# Designing a nanobody against a DUF5615 family PIN-like protein

The target is a DUF5615 family PIN-like protein from the Bacteroidota/Chlorobiota group.

Target sequence: MVRFLVDANLPKYFSFWSSDEYLHVSDLGTDLLDSQTWTYAKNNQLTIISKDSDFSARIINKEPPPKVIHVKIGNMKIGELYDFIGKRWEEILEMNTKCKLVKAYSDKILGVD

Starting nanobody, numbered sequentially like the target: EVQLLESGGGLVQPGGSLRLSCAASGRTFSIHSMGWFRQAPGKGREFVATIDWGRGGAYYGDSVKGRFTISRDNSKNTAYLQMNSLRAEDTAVYYCAAGTNPYFISPNAEEYDYWGQGTQVTVSS

All structures here are computer models, and every effect on binding is predicted from them rather than measured.

## 1. Trp53Leu and Ser106Arg

With Trp53Leu in CDR2 and Ser106Arg in CDR3, the mutant is a better predicted binder than the starting nanobody and becomes the incumbent. Position 53 has no lasting contact with the target before or after. Arg106 reaches the target's Tyr13, which the short serine did not. This may outweigh the contacts lost from the binder's Tyr103 and Ile105, although neither substitution is tested alone.

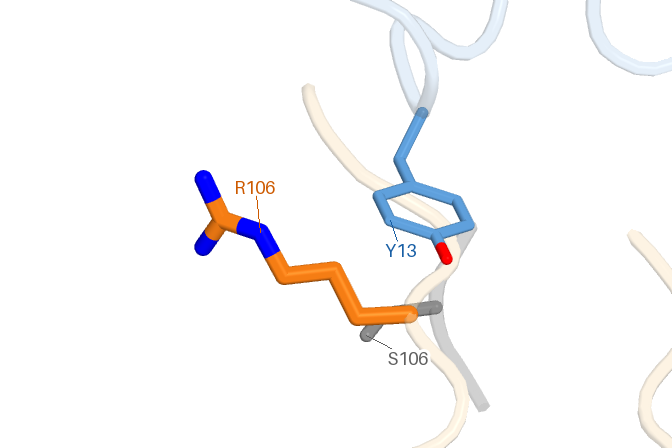
Ser106Arg beside target Tyr13, with the old side chain in gray, the new one in orange and target residues in blue. In every panel, a dashed line is a polar contact in that particular model; the description keeps to bonds found in a majority of the models.

## 2. Phe104Trp and Arg106Ser

Combining Phe104Trp with Arg106Ser in CDR3 gives a poorer predicted binder, so the incumbent stays. Tryptophan meets the same target residues as phenylalanine: Pro11, Tyr13, Phe14 and Ile78. Serine, however, only grazes Tyr13. The result is consistent with a useful role for Arg106, but the larger ring at 104 could also carry a cost.

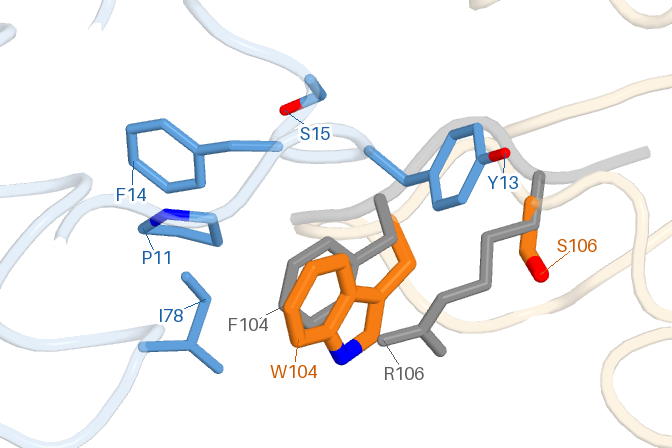
Phe104Trp and Arg106Ser with target Pro11, Tyr13, Phe14, Ser15 and Ile78.

## 3. Tyr59Lys

Tyr59Lys, in CDR2, makes a far better predicted binder and is carried forward. The tyrosine rested against the target's Tyr13 and Ser18. Lysine instead lies along the target's Asp20 and forms a salt bridge with it, while the backbone of the binder's framework residue Tyr60 gains a hydrogen bond to the same aspartate. A long, positively charged side chain appears well matched to this acidic loop residue.

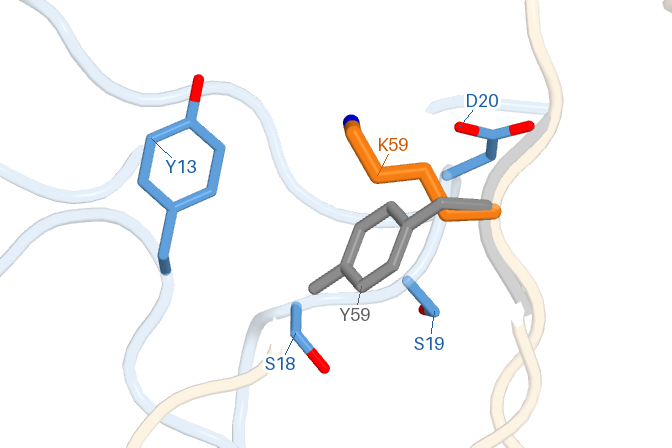
Tyr59Lys with target Tyr13, Ser18, Ser19 and Asp20, the old binder laid onto the new pose.

## 4. Tyr103Asp and Phe104Val

The CDR3 mutant carrying Tyr103Asp and Phe104Val is a far poorer predicted binder and is dropped. It cannot be placed reliably on the target. In the incumbent, Tyr103 covers the target's helical residues Ile78, Gly79 and Tyr82, and Phe104 sits in the adjoining hydrophobic patch. A charged aspartate and a small valine probably cannot replace those two rings.

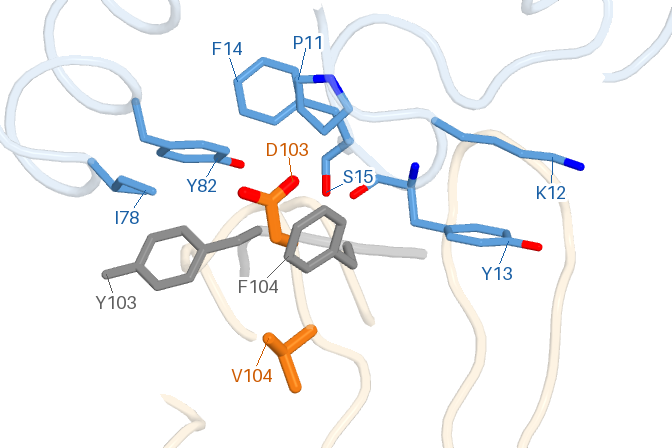
Tyr103Asp and Phe104Val with target Pro11 to Ser15, Ile78 and Tyr82.

## 5. Ala58Trp

Ala58Trp in CDR2 yields a far poorer predicted binder than the incumbent. Alanine made a backbone-to-backbone hydrogen bond with the target's Asp20. With tryptophan, that bond shifts to Ser18, and the ring presses against Ser19 and Asp20. The binder's Lys59 loses its salt bridge, and its Arg55 loses a hydrogen bond to target Ser15. The added bulk seems to push the loop out of its preferred alignment.

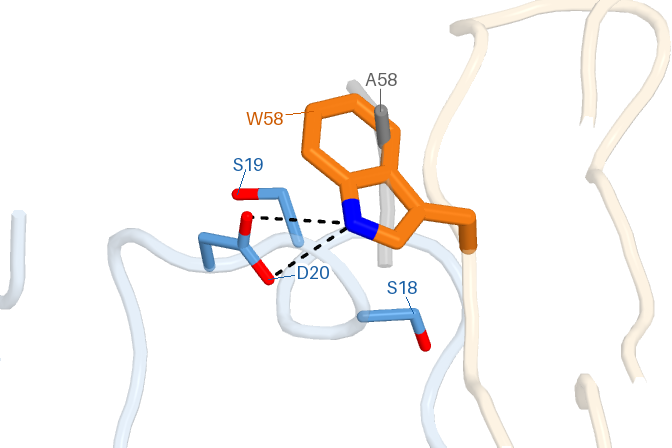
Ala58Trp beside target Ser18, Ser19 and Asp20.

## 6. Ile105Arg

Introducing Ile105Arg into CDR3 leaves a far poorer predicted binder, which is discarded. No dependable model of the complex emerges. Isoleucine had rested on the target's Ser15 while its backbone bonded to that of Tyr13. A long, charged side chain may be hard to fit where the two backbones approach so closely.

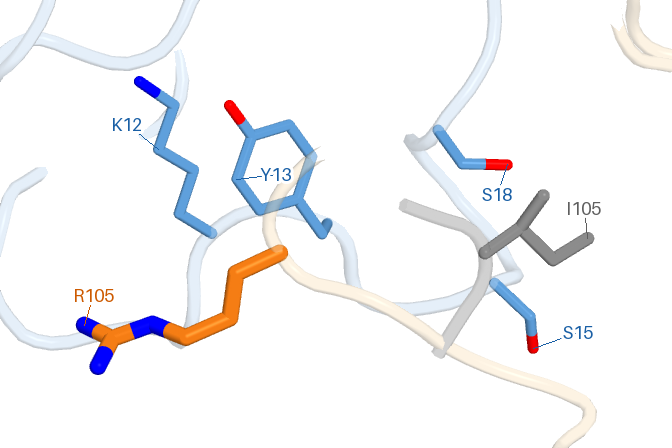
Ile105Arg with target Lys12, Tyr13, Ser15 and Ser18, the mutant laid onto the incumbent's pose.

## 7. Gly57Ala and Ile105Thr

Gly57Ala in CDR2 and Ile105Thr in CDR3 together produce a far poorer predicted binder, and neither is kept. Position 57 only brushes the target's Ser19 in either form. Threonine preserves the backbone bond to target Tyr13 but loses isoleucine's packing against Ser15, and the binder's Arg55 no longer hydrogen-bonds to that serine. Reduced hydrophobic bulk at 105 is a plausible cause, though removing a glycine could also strain CDR2.

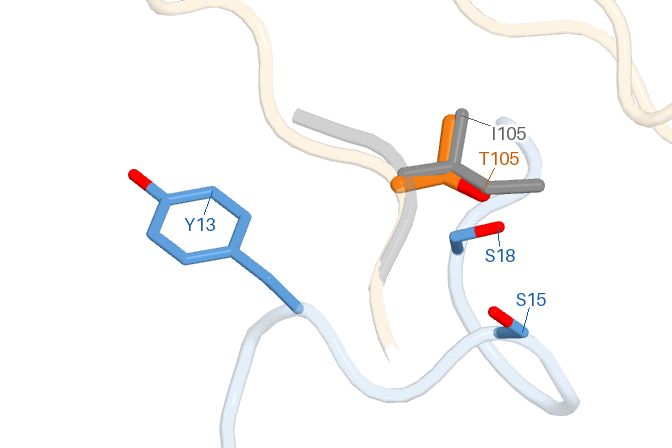
Ile105Thr with target Tyr13, Ser15 and Ser18.

## 8. Asp52Ser and Tyr103Trp

Next come Asp52Ser in CDR2 and Tyr103Trp in CDR3, which make a far poorer predicted binder than the incumbent. Tryptophan retains the tyrosine's contacts with target Ser15, Ile78, Gly79 and Tyr82. Position 52 loses a marginal contact with Ser15, and the binder's Arg55 loses its hydrogen bond there. These small differences do not readily explain so large a decline.

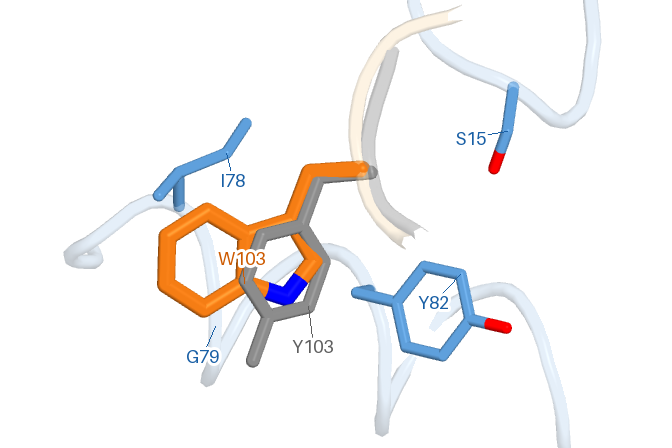
Tyr103Trp with target Ser15, Ile78, Gly79 and Tyr82.

## 9. Arg55Tyr, Arg106Gln and Pro107Leu

This mutant pairs Arg55Tyr in CDR2 with Arg106Gln and Pro107Leu in CDR3. It is a far poorer predicted binder, and the incumbent stands. Tyr55 stays against the target's Phe16 and gains packing and a hydrogen bond with Trp89, but gives up Ser15. Gln106 loses touch with target Tyr13, which Leu107 still meets. The binder's Lys59 and Tyr60 also lose contacts with Asp20. Reaching a new target residue apparently does not make up for the combined losses.

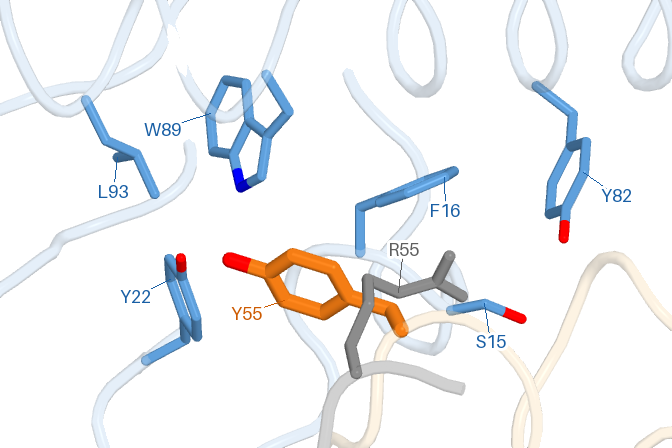
Arg55Tyr with target Ser15, Phe16, Tyr22, Tyr82, Trp89 and Leu93.

## 10. Ala58Thr, Lys59Tyr and Pro102Tyr

A mutant with Ala58Thr and Lys59Tyr in CDR2, plus Pro102Tyr in CDR3, is set aside as a far poorer predicted binder. Its position on the target is uncertain. Restoring tyrosine at 59 removes the charge that paired with the target's Asp20. Earlier designs bound in the models with that tyrosine, however, so the larger residues at 58 and 102 probably contribute too.

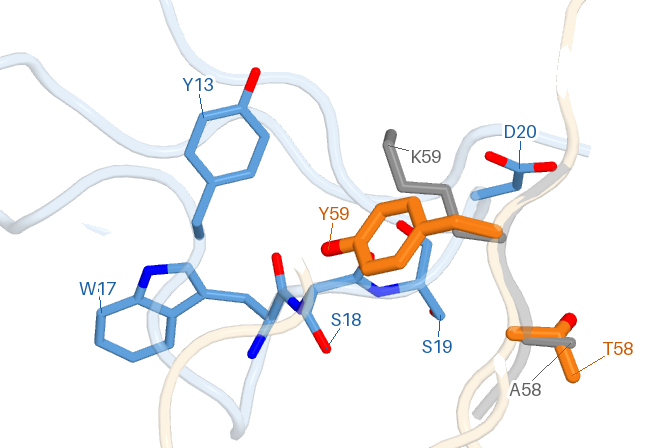
Lys59Tyr and Ala58Thr with target Tyr13 and Trp17 to Asp20, the mutant laid onto the incumbent's pose.

## 11. Ala58Asp and Phe104Tyr

Ala58Asp in CDR2 with Phe104Tyr in CDR3 gives a poorer predicted binder, and both are rejected. Asp58 keeps the backbone bond to the target's Asp20 but brings a like charge close to it. Tyr104 holds on to target Tyr13, Phe14 and Ile78 while losing Pro11. Either charge repulsion or a hydroxyl group in the hydrophobic patch could be responsible.

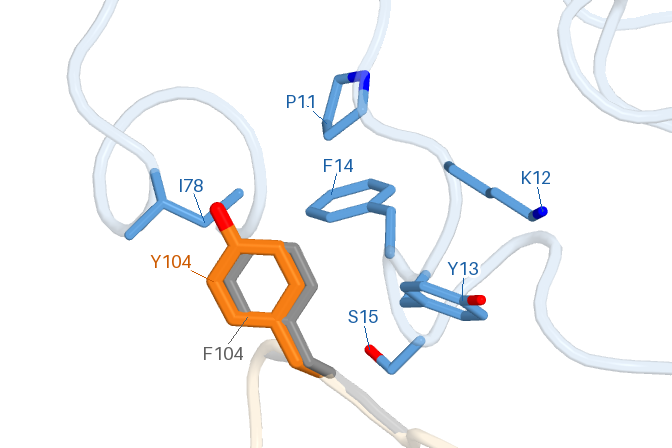
Phe104Tyr with target Pro11 to Ser15 and Ile78.

## 12. Lys59His

On its own, Lys59His in CDR2 makes the nanobody a poorer predicted binder, so lysine stays. Histidine hydrogen-bonds to the target's Asp20, but the salt bridge and packing disappear. Since histidine is shorter and mostly uncharged at neutral pH, the comparison suggests that lysine's charge and reach offer more than a hydrogen bond alone.

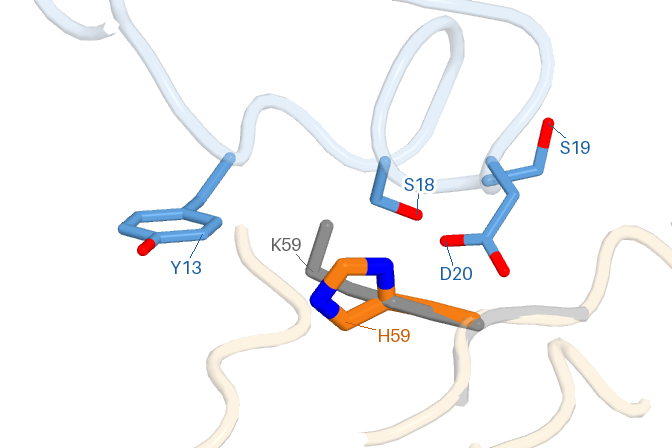
Lys59His with target Tyr13, Ser18, Ser19 and Asp20.

## 13. Tyr103Ile, Phe104Met and Pro107Asn

The CDR3 substitutions Tyr103Ile, Phe104Met and Pro107Asn result in a far poorer predicted binder and go no further. The modelling finds no convincing bound arrangement. Positions 103 and 104 remain hydrophobic, which hints that the surface around target Ile78 needs the broad shape of aromatic rings. Losing the rigid Pro107, which lay against target Tyr13, may also loosen the loop.

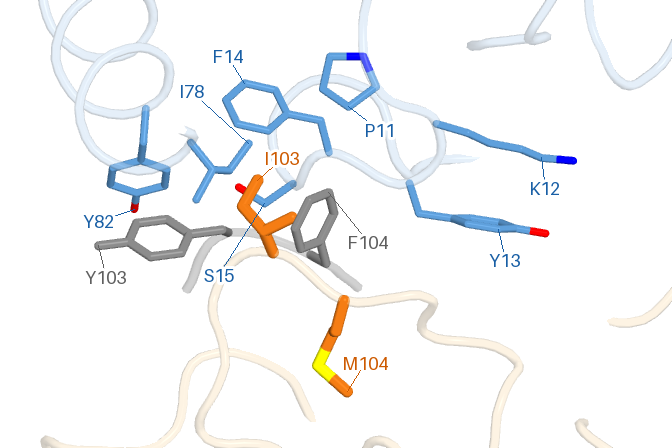
Tyr103Ile and Phe104Met with target Pro11 to Ser15, Ile78 and Tyr82, the mutant laid onto the incumbent's pose.

## 14. Arg55Ala and Pro102Ser

With Arg55Ala in CDR2 and Pro102Ser in CDR3, the mutant is a poorer predicted binder than the incumbent. Alanine loses arginine's hydrogen bond to target Ser15 and its packing against Ser15 and Phe16. Ser102 keeps the backbone hydrogen bond to Ser15 and adds contact with the target's Tyr82. Shortening position 55 is therefore the likelier source of the decline.

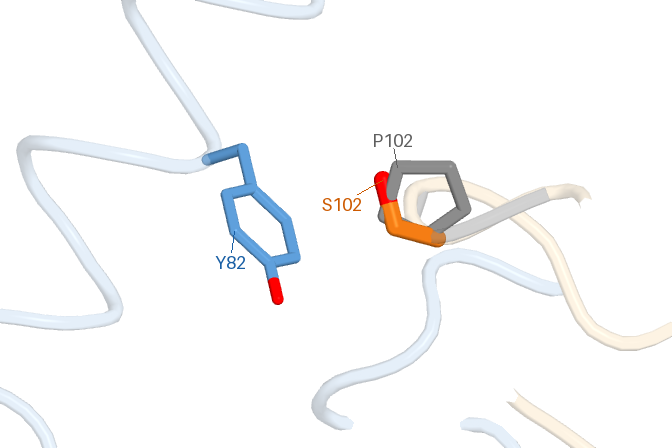
Pro102Ser beside target Tyr82.

## 15. Phe29Ser, Gly54Asn and Pro102Met

Phe29Ser in CDR1, Gly54Asn in CDR2 and Pro102Met in CDR3 create a better predicted binder, which takes over as the incumbent. Position 29 makes no stable target contact in either form, and Asn54 just skims the target's Tyr82. Met102 preserves the backbone hydrogen bond to target Ser15 and settles against Tyr82. Methionine's flexible, sulfur-containing chain generally suits aromatic rings, but its contribution cannot be separated from the other two substitutions.

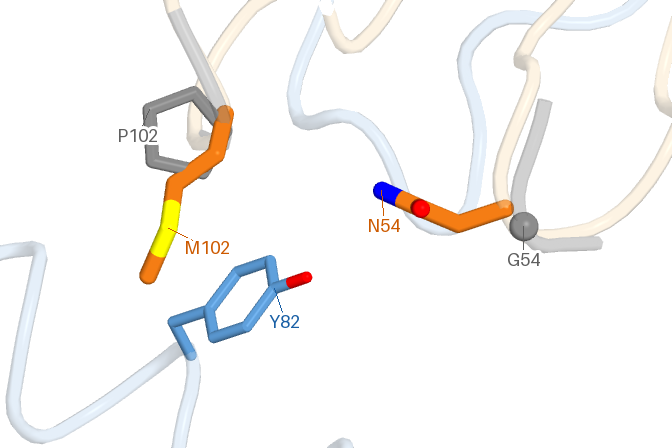
Pro102Met and Gly54Asn beside target Tyr82.

## 16. Ala58Leu, Phe104Val and Ile105Tyr

Ala58Leu in CDR2, together with Phe104Val and Ile105Tyr in CDR3, makes a far poorer predicted binder than the new incumbent. The complex cannot be modelled with confidence. Positions 58 and 105, whose backbones bonded to target Asp20 and Tyr13, both grow, while 104 loses the ring that covered the hydrophobic patch. Any of these could disturb the fit.

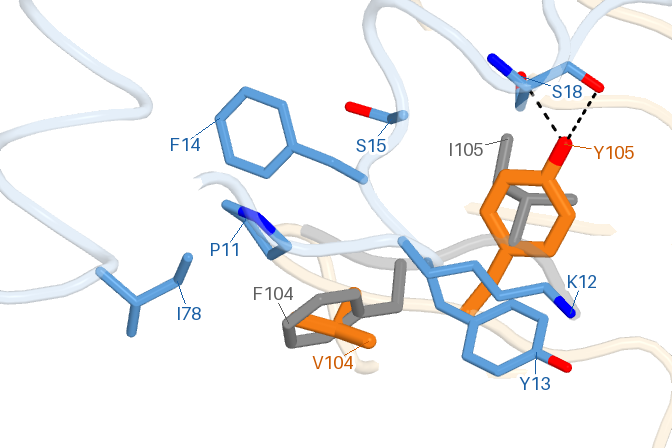
Phe104Val and Ile105Tyr with target Pro11 to Ser15, Ser18 and Ile78.

## 17. Met102Val and Ile105Ser

Met102Val and Ile105Ser in CDR3 give a far poorer predicted binder, leaving the incumbent in place. Valine still touches the target's Tyr82 but loses the backbone hydrogen bond to Ser15. Ser105 loses both the backbone bond to target Tyr13 and the packing against Ser15. The binder's Phe104 and Lys59 also lose packing, suggesting that the disturbance spreads across the interface.

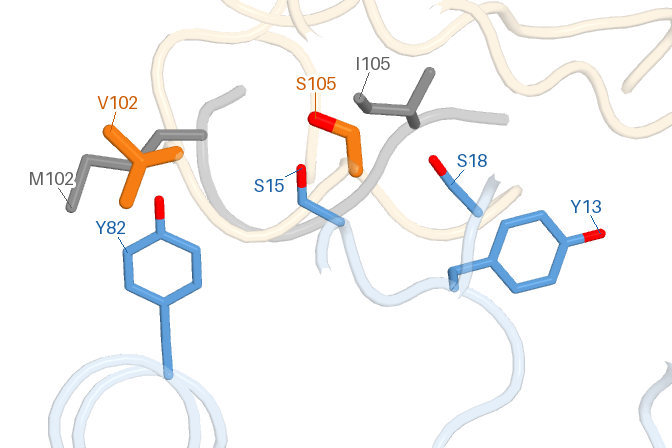
Met102Val and Ile105Ser with target Tyr13, Ser15, Ser18 and Tyr82.

## The final design

Mutant 15 is the best overall and a far better predicted binder than the starting nanobody, with a confidently modelled interface. It carries Phe29Ser, Trp53Leu, Gly54Asn, Tyr59Lys, Pro102Met and Ser106Arg.

Final sequence: EVQLLESGGGLVQPGGSLRLSCAASGRTSSIHSMGWFRQAPGKGREFVATIDLNRGGAKYGDSVKGRFTISRDNSKNTAYLQMNSLRAEDTAVYYCAAGTNMYFIRPNAEEYDYWGQGTQVTVSS

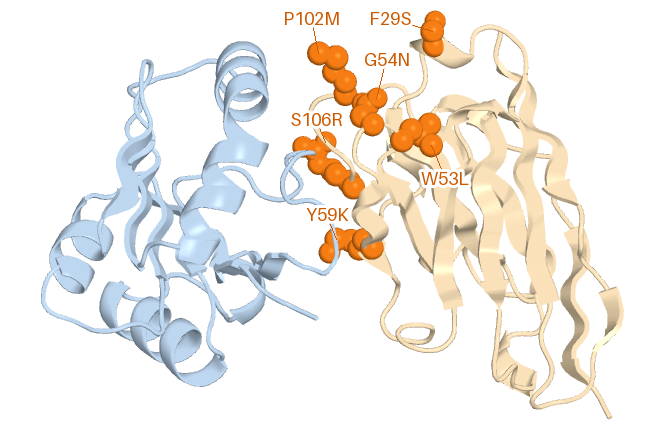
The whole final complex, with the target in pale blue, the binder in pale orange and side chains that differ from the start as orange spheres.

## What this target wants from a binder

In CDR2, the predictions most clearly favor lysine at 59, paired with the target's Asp20. They also favor a small alanine at 58, whose backbone bonds to the same aspartate. Arginine appears useful at 55, where it finally hydrogen-bonds to target Ser15 and Tyr82 and rests against Phe16.

In CDR3, they favor Tyr103 against the target's Ile78, Gly79 and Tyr82, and Phe104 against Pro11, Tyr13, Phe14 and Ile78. Hydrophobic Ile105 rests on Ser15, and the backbone of this stretch bonds to Tyr13 and Ser15. Met102 against Tyr82, and Arg106 and Pro107 against Tyr13, complete the interface, though their individual value is untested.

The predictions argue against a bulky residue at 58, loss of the positive charge at 59 and a long charged residue at 105. Evidence from combined substitutions also discourages shrinking 105 or removing the rings at 103 and 104. Throughout, new contacts appear most useful when they leave the existing backbone bonds and the salt bridge intact.